Interviewer: The target is the RNA-binding protein KhpA from Candidatus Hydrogenedentes: MIPAAELVDFVVRRLVHHEDELRLETVEEEDGGVIRLTMNQEDVGRVIGRNGRTIKALRTLVSTAAGGSEKAVRVEVAE

The starting nanobody, numbered sequentially, is: EVQLVESGGGLVQAGGSLRLSCVASGITKKLGLSAWYRQPPGNERDWVATIHGSWIDYADSVKGRFTVSRDNAKNTLYLQMNSLEPEDTATYYCWDDYRQIWGQGTLVTVSS

The predicted pose of the binder on its target:
């Protein structure tokens, strides 16, 4: 089982142009764990994608690779 | 509990303008990635625009005519719609991606 945060970090570093500004934190909220990404604003669109399609794909990949955990893992881009 | 409530819809003549609002109420966490969608009568819900901070993206059919914006102090998402066409007739919904919730919708009717 791959920790979700490590997978997200790996994938997102391949999408961004400013790796040195990428920050990842894991927080626990009332609906479960959240992986929060902070990045250079120039990279936000690369991670979100048109109509959110890229970040939706990332969430699906993480959920699948983590073995379909019952606890939903959210991925959000910080503002 | 967070709820999204759209307002500002109505009847407008082609070429006119409307400004839609979407107010998030409930627990005070900020809106995250937010979007506008619309559902024309008898059709599927279509994406209109997405906003996340200063990053904004539009569907090609509304680019140049619609402007999305957000007032974080009021937890309100806006959609300024100019040069409206009859094809813009739809129920407009706001979307909060972080919480995966929809608003109830506001009807916009554009008459020719």
């Amino acid at each position: 089982m791959i920790p979700a945060a490590e997978l997200v970090d790996f994938v997102v570093r391949r999408l961004v142009h400013h790796e040195d500004e990428l920050r990842l934190e894991t927080v626990e909220e009332e609906d479960g764990g959240v992986i929060r990404l902070t990045m250079n604003q120039e990279d936000v669109g690369r991670v979100i994608g048109r109509n959110g399609r890229t970040i939706k794909a990332l969430r699906t990949l993480v959920s699948t690779a983590a073995g379909g955990s019952e606890k939903a893992v959210r991925v959000e881009v910080a503002e | 509990e967070v709820q999204l409530v759209e307002s500002g819809g109505g009847l407008v003549q082609a070429g006119g303008s409307l400004r839609l609002s979407c107010v998030a109420s409930g627990i005070t966490k900020k809106l995250g990635l937010s979007a506008w969608y619309r559902q024309p009568p008898g059709n599927e819900r279509d994406w209109v625009a997405t906003i996340h901070g200063s990053w904004i993206d539009y569907a090609d059919s509304v680019k140049g005519r619609f402007t999305v914006s957000r007032d974080n102090a009021k937890n309100t998402l806006y959609l300024q719609m100019n040069s409206l066409e009859p094809e813009d007739t739809a129920t407009y919904y706001c979307w909060d991606d972080y919480r995966q919730i929809w608003g109830q919708g506001t009807l916009v009717t554009v008459s020719s």

All structures and outcomes here come from computation rather than measurement.

What does p.Ser54Lys do in the binder's CDR2?

Designer: It is predicted to be neutral, so the start remains the running best. Serine's hydrogen bond to target Gln41 disappears and lysine finds no lasting partner, suggesting that bond is dispensable.

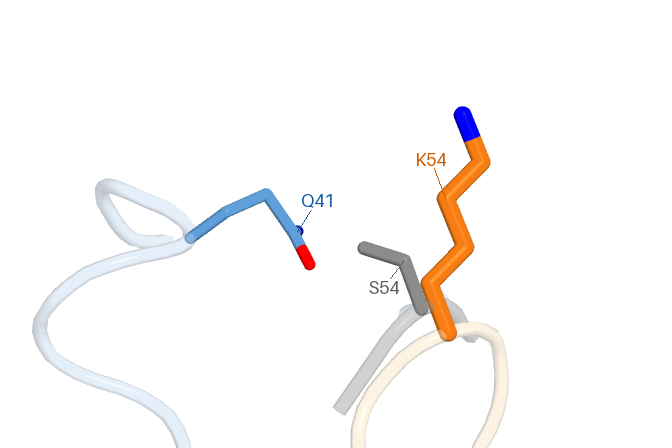
The p.Ser54Lys swap beside target Gln41, with the old side chain gray, the new orange and target residues blue. These views use one predicted model apiece and draw its polar contacts as dashes; a bond that most other predictions lack is treated as absent in the text.

Interviewer: And p.Ser54Asp + p.Tyr98Asn?

Designer: This candidate ranks about level and is not kept. Aspartate only grazes target Gln41. In CDR3, asparagine keeps the backbone hydrogen bond to target Arg74, but loses tyrosine's bond to Glu29 and its packing against Arg74 and Glu76.

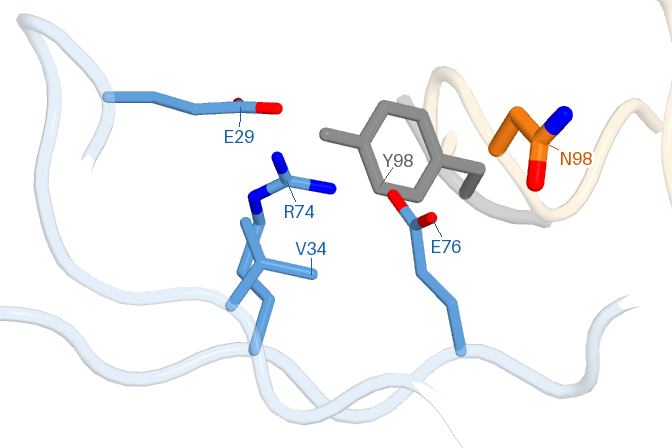
The p.Tyr98Asn swap with target Glu29, Val34, Arg74 and Glu76.

Interviewer: What about p.Thr50Arg in CDR2?

Designer: It ranks far lower. Threonine has no stable target contact, and with arginine the complex cannot be modelled reliably. Perhaps the long, charged side chain lacks room.

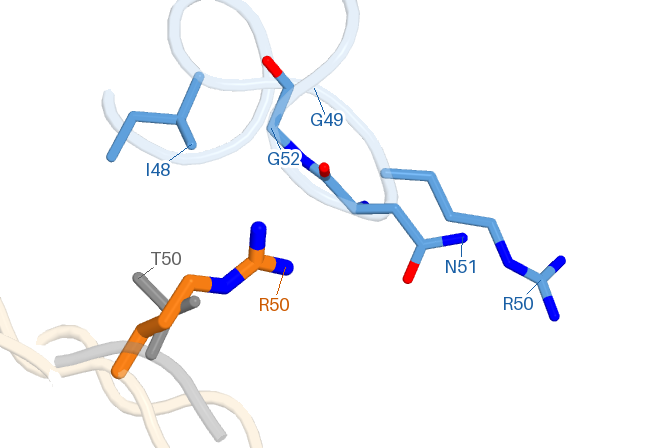
The p.Thr50Arg swap near target Ile48, Arg50 and Asn51.

Interviewer: How does p.Ile27Leu + p.Tyr98Asn fare?

Designer: The prediction is neutral, and the start stays. Binder position 27, in CDR1, engages the target with neither side chain, while Asn98 again retains just the backbone bond to target Arg74.

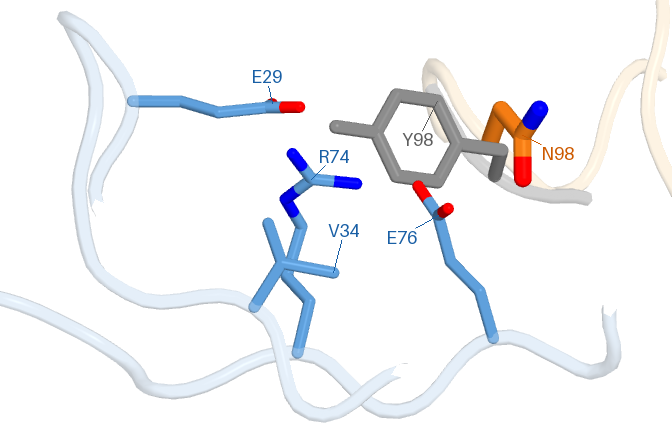
The p.Tyr98Asn swap facing target Glu29, Val34, Arg74 and Glu76.

Interviewer: And p.Ile27Tyr + p.Tyr58Leu?

Designer: The ranking hardly moves, so neither is kept. Binder position 27 still has no partner. Position 58, in CDR2, bonds to target Arg50 through the backbone, which leucine also supplies.

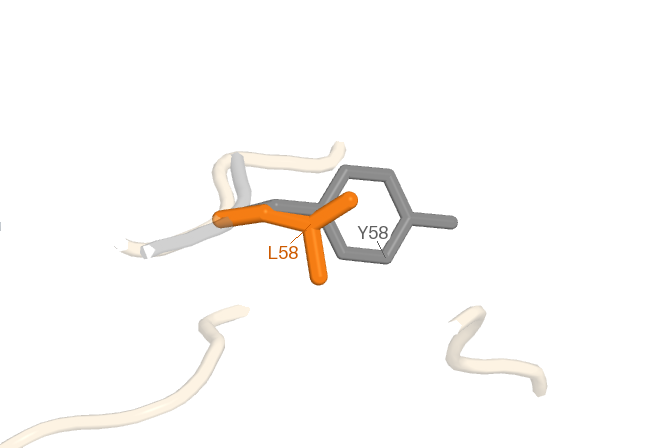
The p.Tyr58Leu swap, with no target residue close enough to draw.

Interviewer: What comes of p.Lys29Arg + p.Tyr98Phe?

Designer: The pair is predicted to be beneficial and becomes the running best. In CDR1, arginine gains a salt bridge to target Glu76 that lysine lacks, despite approaching the target's positive Arg36. Phenylalanine, having no hydroxyl, loses the bond to target Glu29, but still rests against Arg74 and Glu76 and adds hydrophobic Val34. Either swap could be responsible.

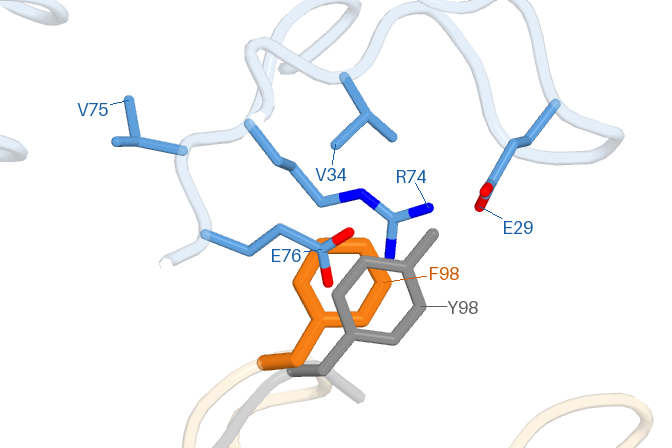
The p.Tyr98Phe swap among target Glu29, Val34, Arg74, Val75 and Glu76.

Interviewer: On that background, what about p.Gly32Gln + p.His52Leu?

Designer: This candidate ranks far higher and takes over as the running best. In CDR1, glycine only brushes target Glu79, whereas glutamine bonds to its backbone and lies against Ala78. In CDR2, leucine gives up histidine's contacts with target Ile48 and Glu79 and its bond to the Val77 backbone, settling against Val44, Val77 and Ala78. That nonpolar patch plausibly suits leucine, though the swaps are not separated. Binder Lys30 also gains a salt bridge to target Glu79.

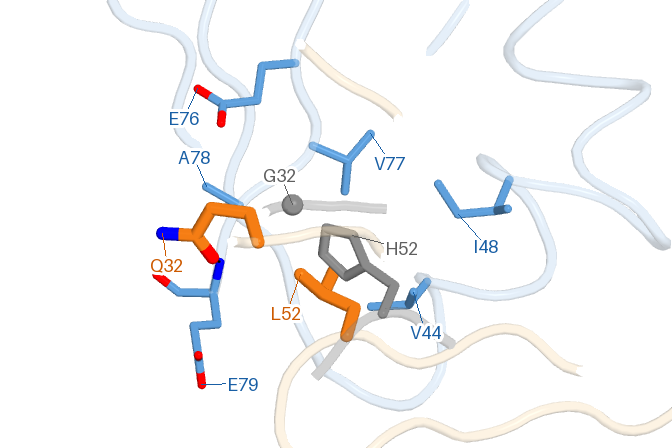
The p.Gly32Gln + p.His52Leu swaps with target Val44, Ile48 and Glu76 through Glu79.

Interviewer: What happens with p.Arg29Gln + p.Tyr58Leu?

Designer: It is predicted to be deleterious. Uncharged glutamine forfeits the salt bridge to target Glu76, while leucine preserves the backbone bond to Arg50. Since p.Tyr58Leu also appears in a neutral candidate, the lost bridge is the likelier cause.

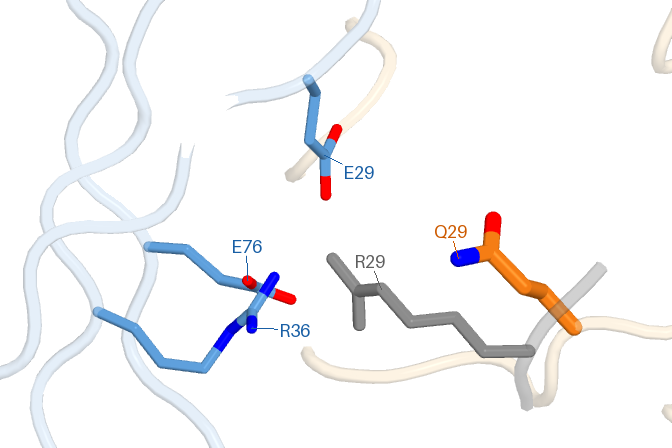
The p.Arg29Gln swap with target Glu29, Arg36 and Glu76.

Interviewer: And p.Asp97Thr + p.Phe98Leu in CDR3?

Designer: That ranks far lower, with no trustworthy placement of the binder. It removes the charge that pairs with target Arg59 and the ring lying against Val34, Arg74 and Glu76. Either loss may matter.

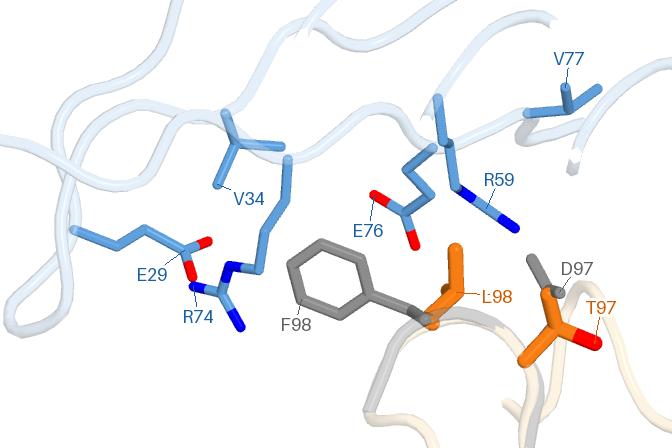
The p.Asp97Thr + p.Phe98Leu swaps overlaid on the earlier pose, near target Val34, Arg59, Arg74 and Glu76.

Interviewer: How about p.Trp55Asn + p.Phe98Arg?

Designer: The prediction is strongly deleterious, and the binding arrangement is uncertain. In CDR2, tryptophan covers target Val44, Gly45 and Ile48, which small, polar asparagine probably cannot do. Arginine may also be repelled by target Arg74, so the blame is unresolved.

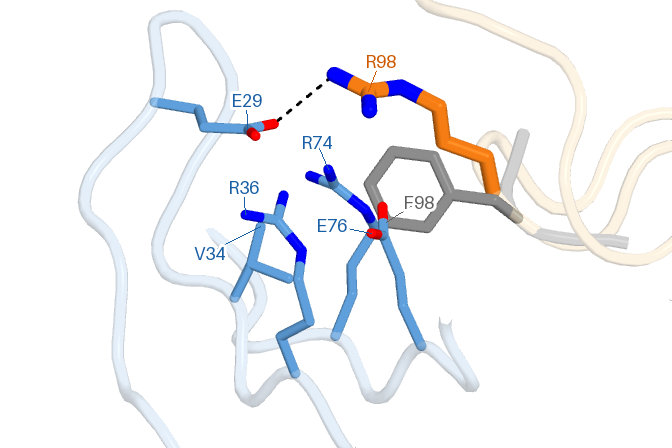
The p.Phe98Arg swap with target Glu29, Val34, Arg36, Arg74 and Glu76.

Interviewer: What does p.Ile56Thr do?

Designer: It comes out neutral and is not carried forward. Neither side chain at this CDR2 position holds a target contact, although neighbouring binder Asp57 loses its packing against target Arg50.

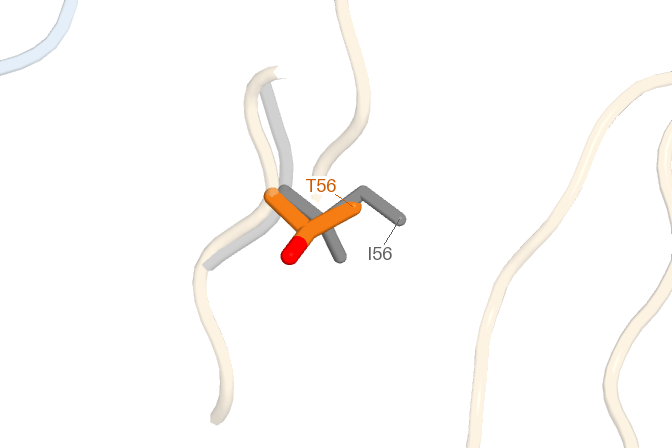
The p.Ile56Thr swap, with no target residue near enough to show.

Interviewer: And p.Leu33Tyr in CDR1?

Designer: It ranks lower. Tyrosine keeps leucine's contact with target Ile48 and reaches Ile55. Although other contacts form too, binder Lys30 and Gln32 lose their bonds to target Glu79, so the larger ring may displace the loop.

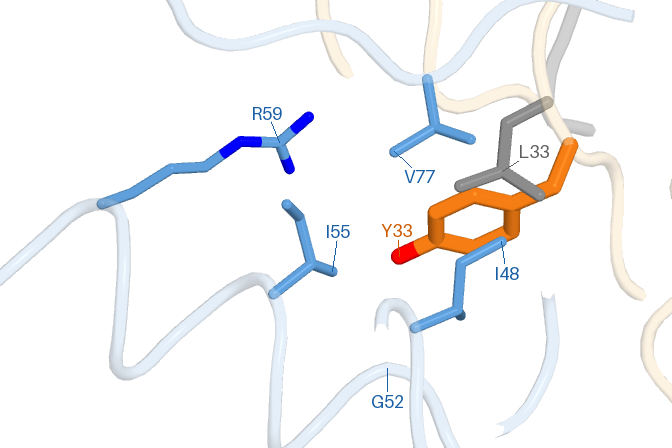
The p.Leu33Tyr swap with target Ile48, Ile55, Arg59 and Val77.

Interviewer: What about p.Leu33Arg?

Designer: This ranks far lower and yields no dependable model of the complex. A positive charge probably sits poorly beside the target's hydrophobic Ile48 and positive Arg59.

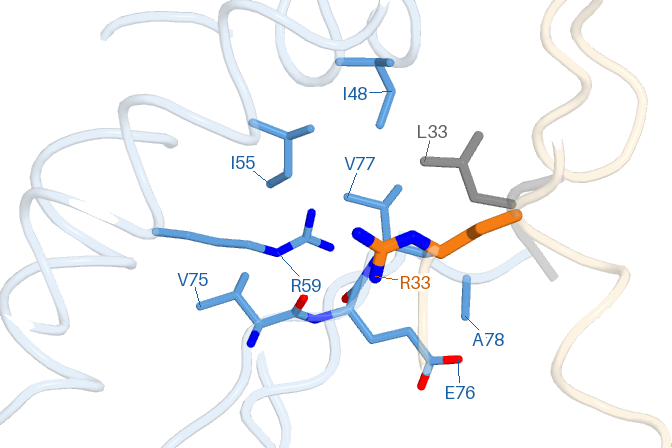
The p.Leu33Arg swap overlaid on the earlier pose, near target Ile48, Ile55, Arg59 and Val77.

Interviewer: How does p.Ser34Gln fare?

Designer: It is predicted to be beneficial and joins the running best. Neither residue at this CDR1 position makes a lasting target contact, so the effect may be indirect. Elsewhere, binder Arg29 gains a salt bridge to target Glu29, while binder Gln32 and Leu52 meet target Glu76 and Glu79, respectively.

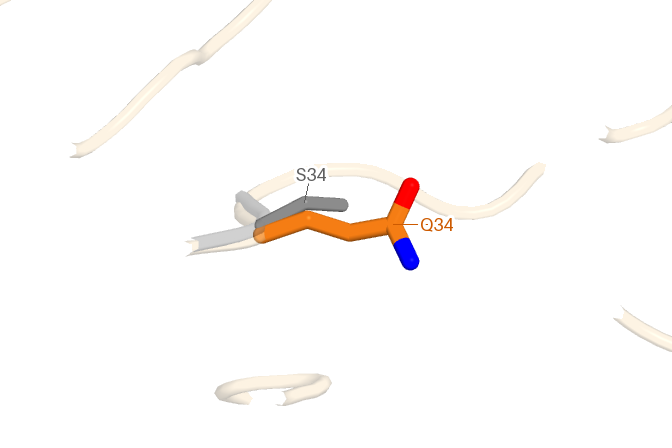
The p.Ser34Gln swap, with no target residue within drawing distance.

Interviewer: And p.Lys30Pro + p.Gln34Met?

Designer: The candidate ranks lower. Proline removes the salt bridge to target Glu79 and may constrain CDR1. Methionine, like glutamine, has no stable target partner, and binder Gln32 loses touch with target Glu76. Both swaps could contribute.

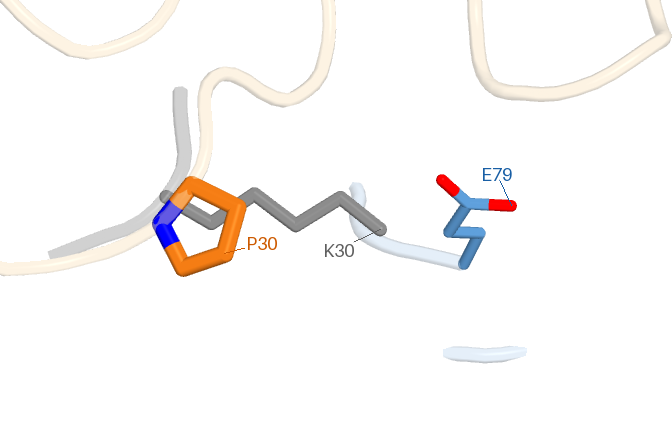
The p.Lys30Pro swap beside target Glu79.

Interviewer: What does p.Leu52Phe do?

Designer: It is predicted to be deleterious. Phenylalanine retains leucine's contacts with target Val44, Val77, Ala78 and Glu79 and adds Ile48. The contacts do not explain the drop, though the rigid ring may fit less comfortably.

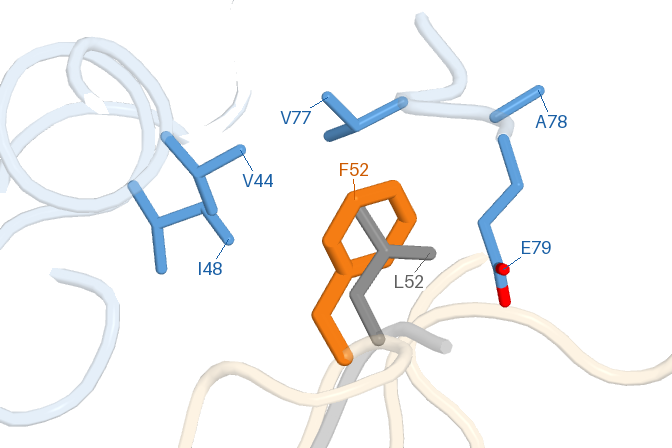
The p.Leu52Phe swap among target Val44, Ile48, Val77, Ala78 and Glu79.

Interviewer: Which design ranks highest overall?

Designer: The one carrying p.Lys29Arg + p.Gly32Gln + p.Ser34Gln + p.His52Leu + p.Tyr98Phe. It ranks far above the start, and its interface is confidently modelled.

Its sequence is: EVQLVESGGGLVQAGGSLRLSCVASGITRKLQLQAWYRQPPGNERDWVATILGSWIDYADSVKGRFTVSRDNAKNTLYLQMNSLEPEDTATYYCWDDFRQIWGQGTLVTVSS

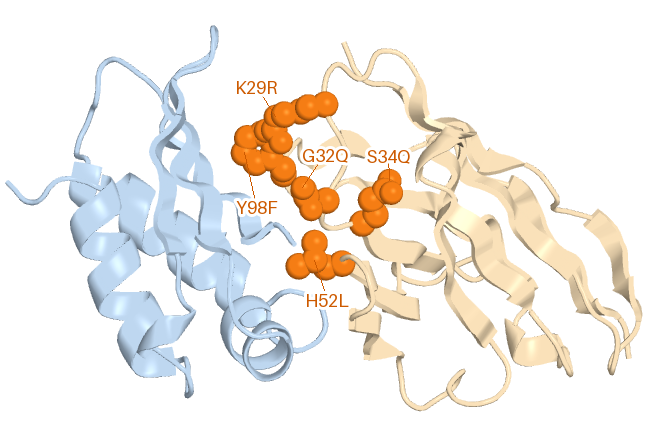
The whole final complex, with the target pale blue, the binder pale orange and side chains that differ from the start as orange spheres.

Interviewer: What does this target want from a binder?

Designer: The predictions favor a hydrophobic centre, with binder Leu33, Leu52 and Trp55 covering the target's patch around Val44, Ile48 and Val77. Nearby, binder Phe98 lays an aromatic ring against the target's strands.

Around that centre, they favor complementary charges: binder Arg29 with target Glu29 and Glu76, binder Lys30 with target Glu79, and binder Asp97 with target Arg59. Glutamine appears to suit binder position 32, where it bonds to the target's backbone, and position 34, where it seems to act indirectly. Binder Tyr37, Trp47, Asp57 and Asp60 hold the target's loop at Arg50 and Asn51, though no swap tests them.

Binder positions 27, 54, 56 and 58 look tolerant of the residues tried. The predictions argue against arginine at 33 or 50, tyrosine at 33 and phenylalanine at 52, even where a ring adds contacts. Paired swaps also caution against shrinking Trp55 or removing the charges at 29, 30 and 97.